Engineer: A loop phenylalanine stands out at this site on Nocardia dihydrofolate reductase. How does the starting nanobody meet it?

Target: MRKVIAAFKISADGKYGGPDGYADWVESWPEDFGSWLTTQIDACVLGAEFYPLYEQYWSQVEAAPDEIHPFSGRMPTAEDVEWSGFAAKTPHYVVSKTLKSVTWPNTRILPDLDAVAAMKREPGKDIYLIGGPSIAGAAIDAGLVDELRLIVYPLIVGDGKPLFSSAARHAMQLHTIEQLPEGRLSMVYGIGQ

Starting nanobody: QVQLQESGGGLVQAGGSLRLSCAASGRTDSIVGMGWFRQAPGKEREFVAAVVWFYGFRYYADSVKGRFTISRDNAKNTVFLQMNSLKPEDTAVYYCAGLEEIAFPTDESNYDYWGKGTQVTVSS

Predicted structure:
Amino acid sequence: MRKVIAAFKISADGKYGGPDGYADWVESWPEDFGSWLTTQIDACVLGAEFYPLYEQYWSQVEAAPDEIHPFSGRMPTAEDVEWSGFAAKTPHYVVSKTLKSVTWPNTRILPDLDAVAAMKREPGKDIYLIGGPSIAGAAIDAGLVDELRLIVYPLIVGDGKPLFSSAARHAMQLHTIEQLPEGRLSMVYGIGQ
Amino acid sequence: QVQLQESGGGLVQAGGSLRLSCAASGRTDSIVGMGWFRQAPGKEREFVAAVVWFYGFRYYADSVKGRFTISRDNAKNTVFLQMNSLKPEDTAVYYCAGLEEIAFPTDESNYDYWGKGTQVTVSS
Repeated sequence: MRKVIAAFKISADGKYGGPDGYADWVESWPEDFGSWLTTQIDACVLGAEFYPLYEQYWSQVEAAPDEIHPFSGRMPTAEDVEWSGFAAKTPHYVVSKTLKSVTWPNTRILPDLDAVAAMKREPGKDIYLIGGPSIAGAAIDAGLVDELRLIVYPLIVGDGKPLFSSAARHAMQLHTIEQLPEGRLSMVYGIGQ
Repeated sequence: QVQLQESGGGLVQAGGSLRLSCAASGRTDSIVGMGWFRQAPGKEREFVAAVVWFYGFRYYADSVKGRFTISRDNAKNTVFLQMNSLKPEDTAVYYCAGLEEIAFPTDESNYDYWGKGTQVTVSS
């Protein structure tokens, strides 16, 4: 069976971002996930609210990898460029009952998480559940997520968006932990095995 | 179409605080960011602050850094500008603006929708 992998960057007090969902401590989302994203997975799953901006952002990085990006205000990193090329060629699946169309040719609309469960039974590499946190929590509750990867930053946000505000309780098994530069921690947990 | 409505302007003494709101209505799912601009009498409109929906990146003009904070509510149709330590130089009409596509949020020419503005007057 293919694994479903969720990955997030959080504060030490478990926040995905500040009160408006902004994680001002994250400069490059792909940076710490490295080559495992591009060598281990062959499909991406994400929520409908996130997809339109996700597609626009990474298309712009791919088209102009040596220019300052308007939203980040900085040059793409090598990891950003690698991800942009990989994402442009990799199937994406947007979970939605209401979205009617998508613009990327490698993207399809799935009606629900049962369709993701069906994908796990087909041959292939692992599946990256990009998020957001709400669909990831629902997928964990449905028993679909096999692995949760966390990069923990050394700060307390306080008033902010908790990563899984409505998910049920789940026990996890620590598979690996690695100390990263600047006081960050990389943790990989197995869920439900 | 998107309509933007500012509120919260008024008269305040120097050193005081105001909180501006900008509510978006209509086809708000097309908006990817919102910003505040201001225009003092006899001056060109200038950038104040912006927040964009992807990763929540935020931008501030140097003249307001540390004093003003832009935020977005959980319902995502309203942004706020918290203005602290107000100075007479902050007196202006404040405009809310909406971005439809990823572009530099500090450049007013990139904004697709504009509110009618709200007056902020800071007296000494």

Analyst: Every structure and outcome here is predicted, with no binding measurements involved. Numbering is sequential along each chain, without an antibody scheme. That phenylalanine, target F71, touches all three binder CDRs. Nearby, binder F54 rests against helical target residues F50, L53, Y54 and Y57, and binder R58 forms a salt bridge with target D20.

Engineer: What happens with V to I at position 52 and G to N at position 56, in the binder's CDR2?

Analyst: The mutant ranks worse, so the start remains the working design. Originally V52 lies against target F71, and G56 grazes target Y22. The mutant cannot be placed reliably, so contacts cannot explain the result.

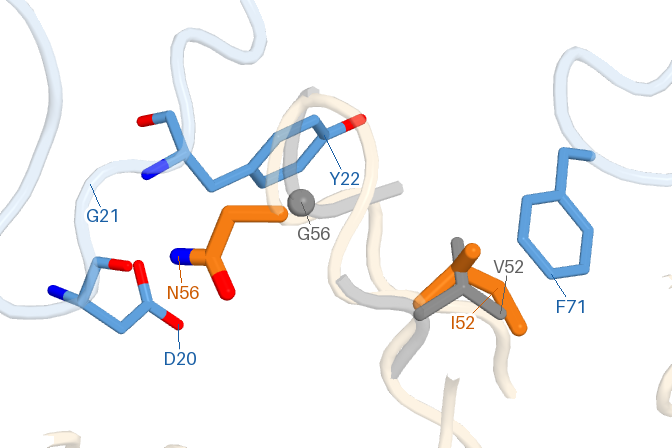
V to I at position 52 and G to N at position 56, overlaid on the earlier pose near target Y22 and F71, with old side chains gray, new ones orange and target residues blue. Here and below, any dashes link polar atoms that lie close in one sampled model; only those that persist from model to model count as bonds in the text.

Engineer: And P to L at position 105, in CDR3?

Analyst: It ranks about the same and is not kept. Proline skims target P70, and leucine skims P70 and F71, apparently too lightly to matter.

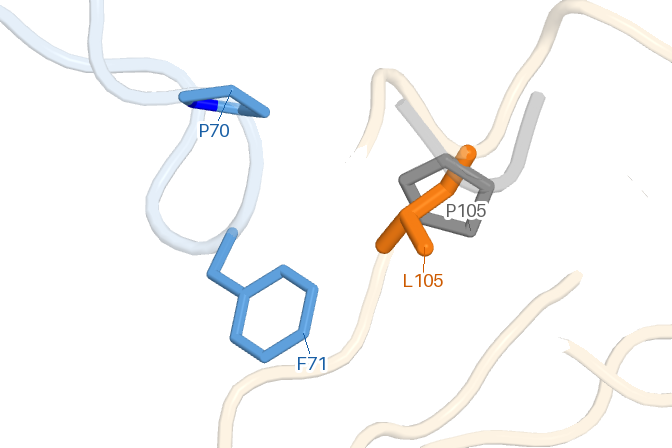
P to L at position 105, beside target P70 and F71.

Engineer: What about G to A at position 33, in CDR1?

Analyst: Predicted binding is stronger, and this becomes the working design. Neither residue holds a steady target contact. Elsewhere, binder N74 gains a hydrogen bond to the target's D20 backbone, while binder L99 leaves target F71 and binder I102 leaves target Y57. The benefit seems indirect, perhaps because alanine restricts a flexible backbone.

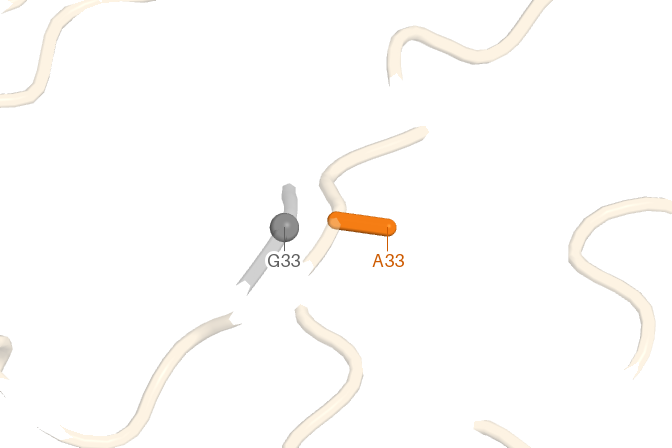
G to A at position 33, with no target residue near enough to draw.

Engineer: How about F to Y at position 57 with I to V at position 102?

Analyst: This ranks better, and both substitutions carry forward. Binder residue 57 keeps target F71 and S72 but gives up target Y57. The smaller V102 retains target Q60, P70 and F71 and adds Q56, to which the backbones of binder V102 and E100 now hydrogen-bond. Binder Y59 loses target F71, and binder N74 loses its bond. Valine may seat CDR3 better, but neither substitution is isolated.

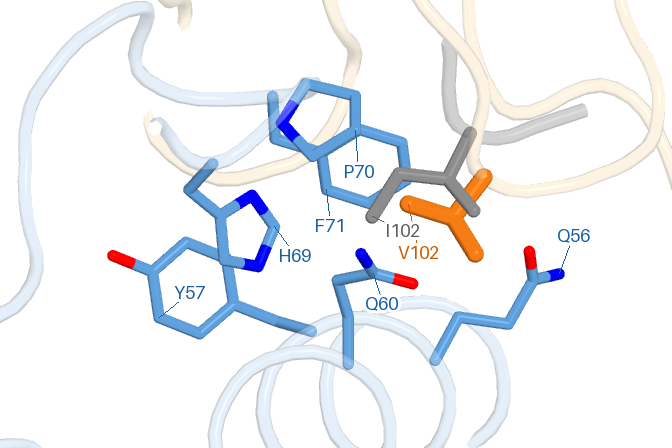
I to V at position 102, among target Q56, Q60, P70 and F71.

Engineer: What comes of R to K at position 58 and F to M at position 104?

Analyst: Predicted binding weakens, and neither is kept. Lysine preserves the salt bridge to target D20 but lacks arginine's contact with target Y22. Methionine holds target P70 but loses I68. Flat side chains may cover these surfaces better, though either loss could be responsible.

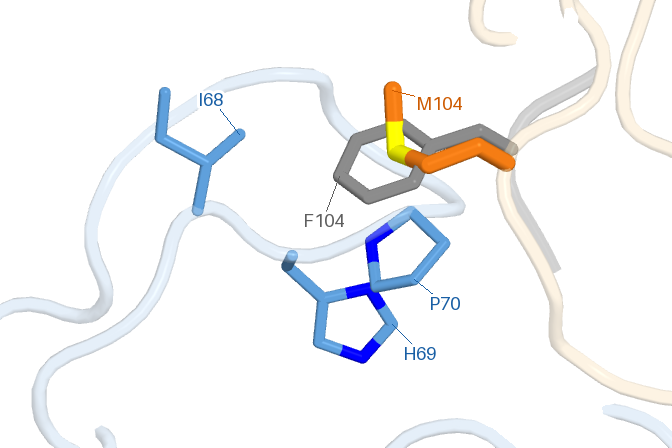
F to M at position 104, by target I68, H69 and P70.

Engineer: And Y to M at position 55 with V to I at position 102?

Analyst: The pair ranks worse and is dropped. Methionine touches target W29, as tyrosine does. Isoleucine reaches further, adding target L53 and Y57 and a backbone hydrogen bond to Q60. However, binder W53 loses target L53, and binder E100 loses its bond to target Q56. Local gains may come at a neighbor's expense.

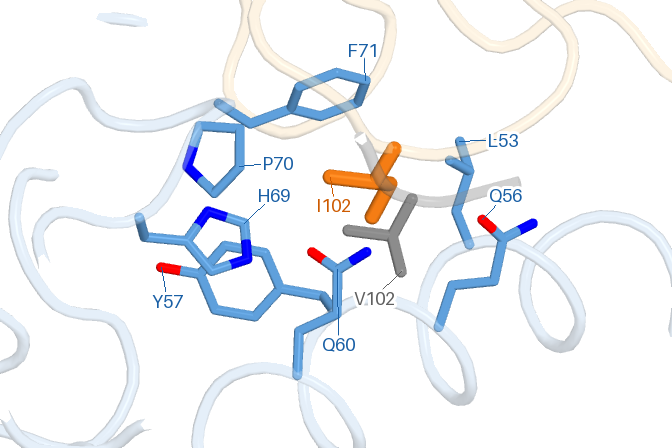
V to I at position 102, with target L53, Q56, Q60 and F71.

Engineer: Suppose Y to F at position 55 accompanies V to I at position 102?

Analyst: It is also predicted to bind worse, so the working design stands. F55 keeps target W29, and I102 again spreads further. Binder Y59 and L99 regain target F71, but binder W53, F54 and Y59 lose packing against target L53, Y54 and G73, respectively. The recurring isoleucine is suspect, although position 55 changes in both mutants.

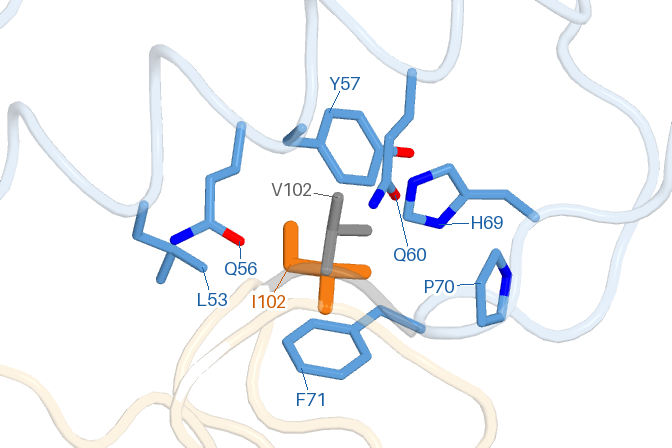
V to I at position 102, near target L53, H69, P70 and F71.

Engineer: What of W to F at position 53 and Y to M at position 57?

Analyst: That mutant ranks far worse and is discarded. Binder residue 53 still meets target L53, and residue 57 still meets target F71 and S72. Yet binder F54 loses target F71, and binder Y55 loses target W29, suggesting that the original rings help position CDR2.

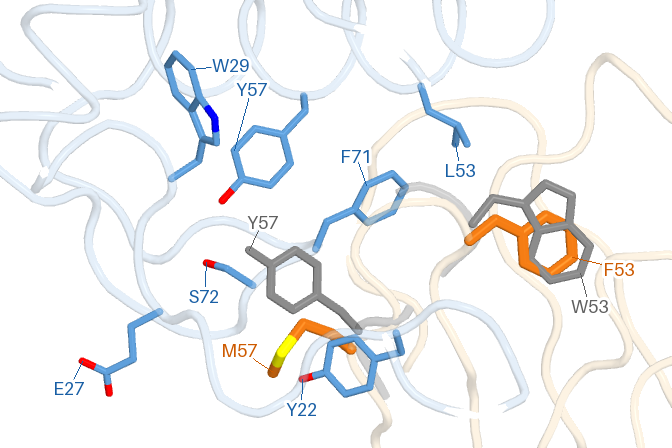
W to F at position 53 and Y to M at position 57, with target W29, L53, F71 and S72.

Engineer: And Y to I at position 55 with Y to M at position 57?

Analyst: Predicted binding is weaker, so both tyrosines stay. I55 trades target W29 for F50 and L53, while M57 adds target Y22. Despite gains by binder V52 and Y59, binder W53 and F54 both lose target L53, and F54 also loses target Y54. The new contacts may be poor replacements for that aromatic packing.

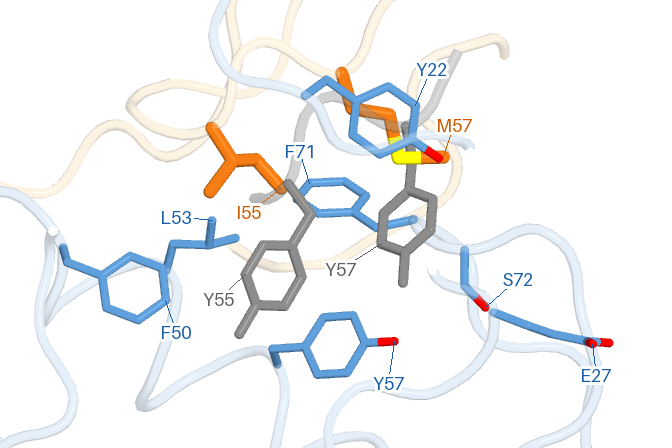
Y to I at position 55 and Y to M at position 57, near target Y22, F50, L53 and F71.

Engineer: How do Y to V at position 59 and F to L at position 104 fare?

Analyst: They rank far worse and are left behind. Y59 hydrogen-bonds to the target backbone at P70 and G73, whereas valine, short and lacking a hydroxyl, makes no lasting contact. L104 keeps target P70 but loses I68, and binder F54 leaves target F71. New packing elsewhere apparently cannot compensate.

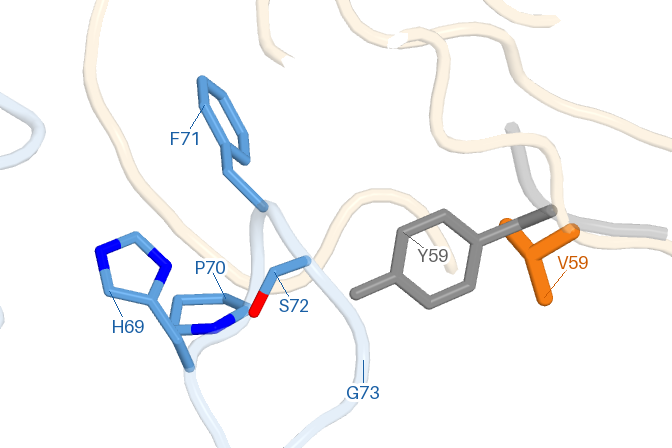
Y to V at position 59, beside target H69 through G73.

Engineer: What about Y to S at position 55 and R to P at position 58?

Analyst: Predicted binding is far weaker, and neither carries forward. Serine gives up target W29 and only brushes Y22 and F71. Proline loses the salt bridge to target D20 and the packing on Y22. It may also distort CDR2, since binder F54 loses target Y57 and F71, and binder Y59 loses its bond to target G73.

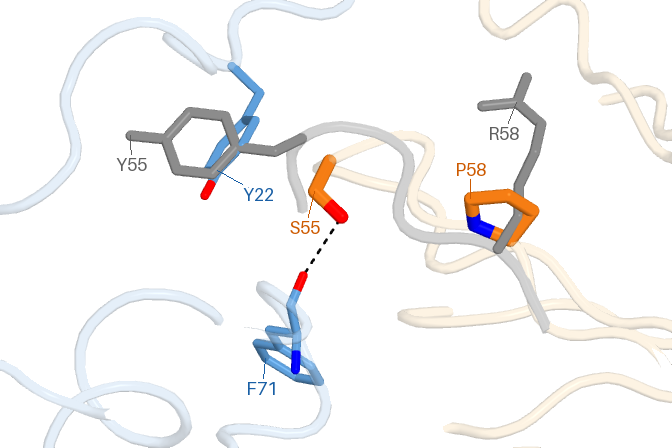
Y to S at position 55 and R to P at position 58, near target Y22 and F71, with the old binder overlaid on the new pose.

Engineer: And E to R at position 101?

Analyst: The ranking is essentially unchanged, so glutamate stays. Both residues graze target Q56, and arginine also brushes F71, suggesting that charge matters little here. The backbone bonds from binder E100 and V102 to target Q56 vanish without evident cost.

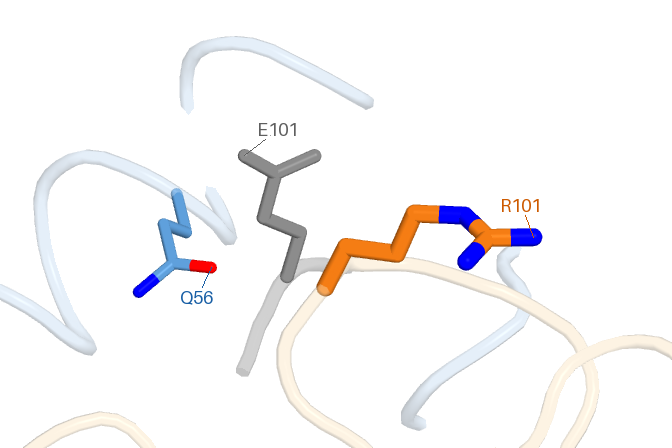
E to R at position 101, beside target Q56.

Engineer: What follows from V to T at position 32 and Y to L at position 55?

Analyst: This mutant is predicted to bind better and becomes the working design. Threonine, shaped much like valine, keeps target L53 and F71. Leucine leaves target W29 and lightly touches G21, Y22, A23 and F50. The backbone bonds to target Q56 disappear again. These contacts do not explain the gain, and neither substitution can take sole credit.

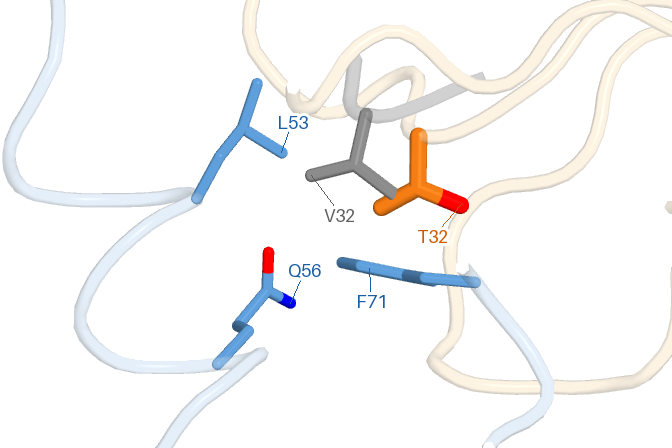
V to T at position 32, with target L53, Q56 and F71.

Engineer: How about I to F at position 31 and P to R at position 105?

Analyst: It ranks far worse, leaving the working design in place. Beforehand, I31 only skims target L53, and P105 target P70. With no dependable placement for the mutant, the cause is unclear.

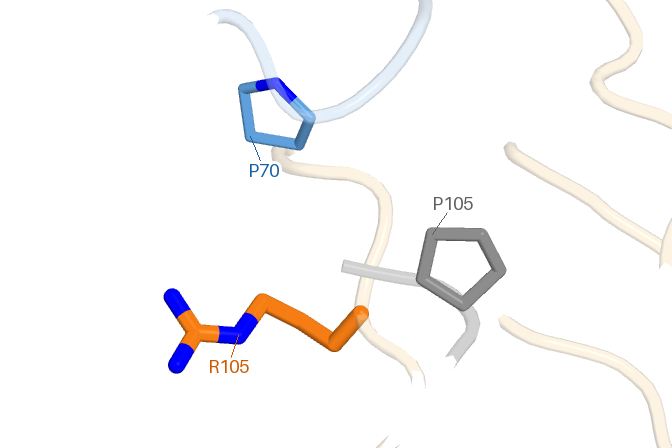
P to R at position 105, overlaid on the earlier pose by target P70.

Engineer: And Y to F at position 57 with F to K at position 104?

Analyst: The pair is predicted to bind far worse and is not kept. Binder F57 keeps target F71 and S72 and regains target Y57, while binder Y59 regains a bond to the F71 backbone. Where F104 covers target I68, H69 and P70, lysine scarcely reaches P70. A charged chain probably suits this largely nonpolar patch poorly, though its effect is not isolated.

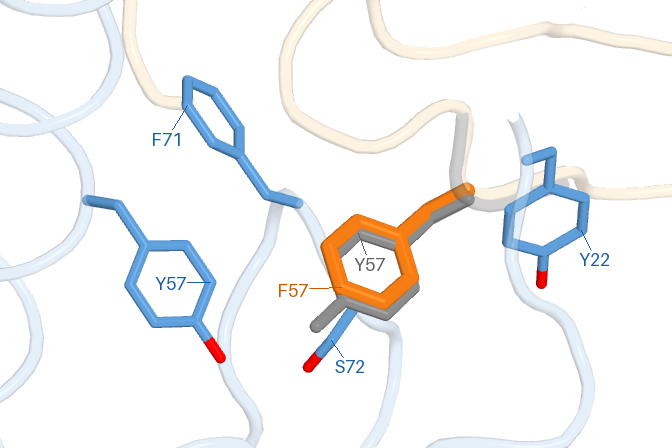
Y to F at binder position 57, near target Y22, Y57, F71 and S72.

Engineer: Which design is best overall?

Analyst: The one carrying T32, A33, L55, Y57 and V102. It ranks far better than the start, with moderate confidence in its predicted interface.

Its sequence: QVQLQESGGGLVQAGGSLRLSCAASGRTDSITAMGWFRQAPGKEREFVAAVVWFLGYRYYADSVKGRFTISRDNAKNTVFLQMNSLKPEDTAVYYCAGLEEVAFPTDESNYDYWGKGTQVTVSS

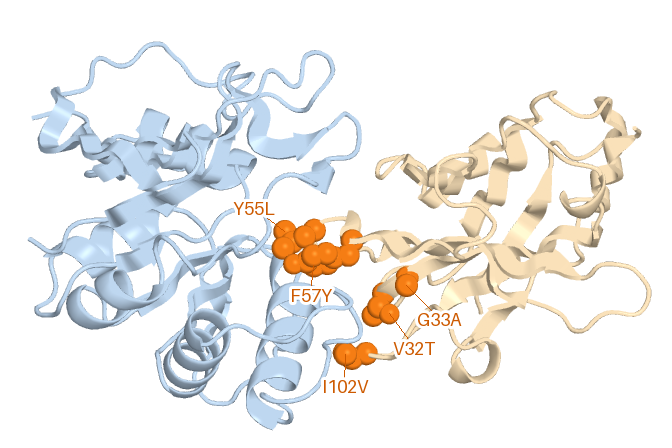
The whole final complex, with the target pale blue, the binder pale orange and side chains that differ from the start as orange spheres.

Engineer: What does this target want from a binder?

Analyst: The predictions favor surrounding target F71 and L53 with compact side chains at binder positions 32, 52 and 102 and aromatic ones at 53, 54 and 57. They also favor arginine at 58 for target D20 and Y22, tyrosine at 59 for the target loop's backbone, and phenylalanine at 104 for target I68 through P70. Alanine at 33 seems to help indirectly, and position 55 need not be aromatic.

Most of these preferences are inferred from paired substitutions or retained contacts. Within that limit, the predictions argue against adding bulk at 102 merely for more contact, replacing R58, shrinking W53, or removing the rings at 57, 59 and 104, especially when binder F54 loses its hold on target F71.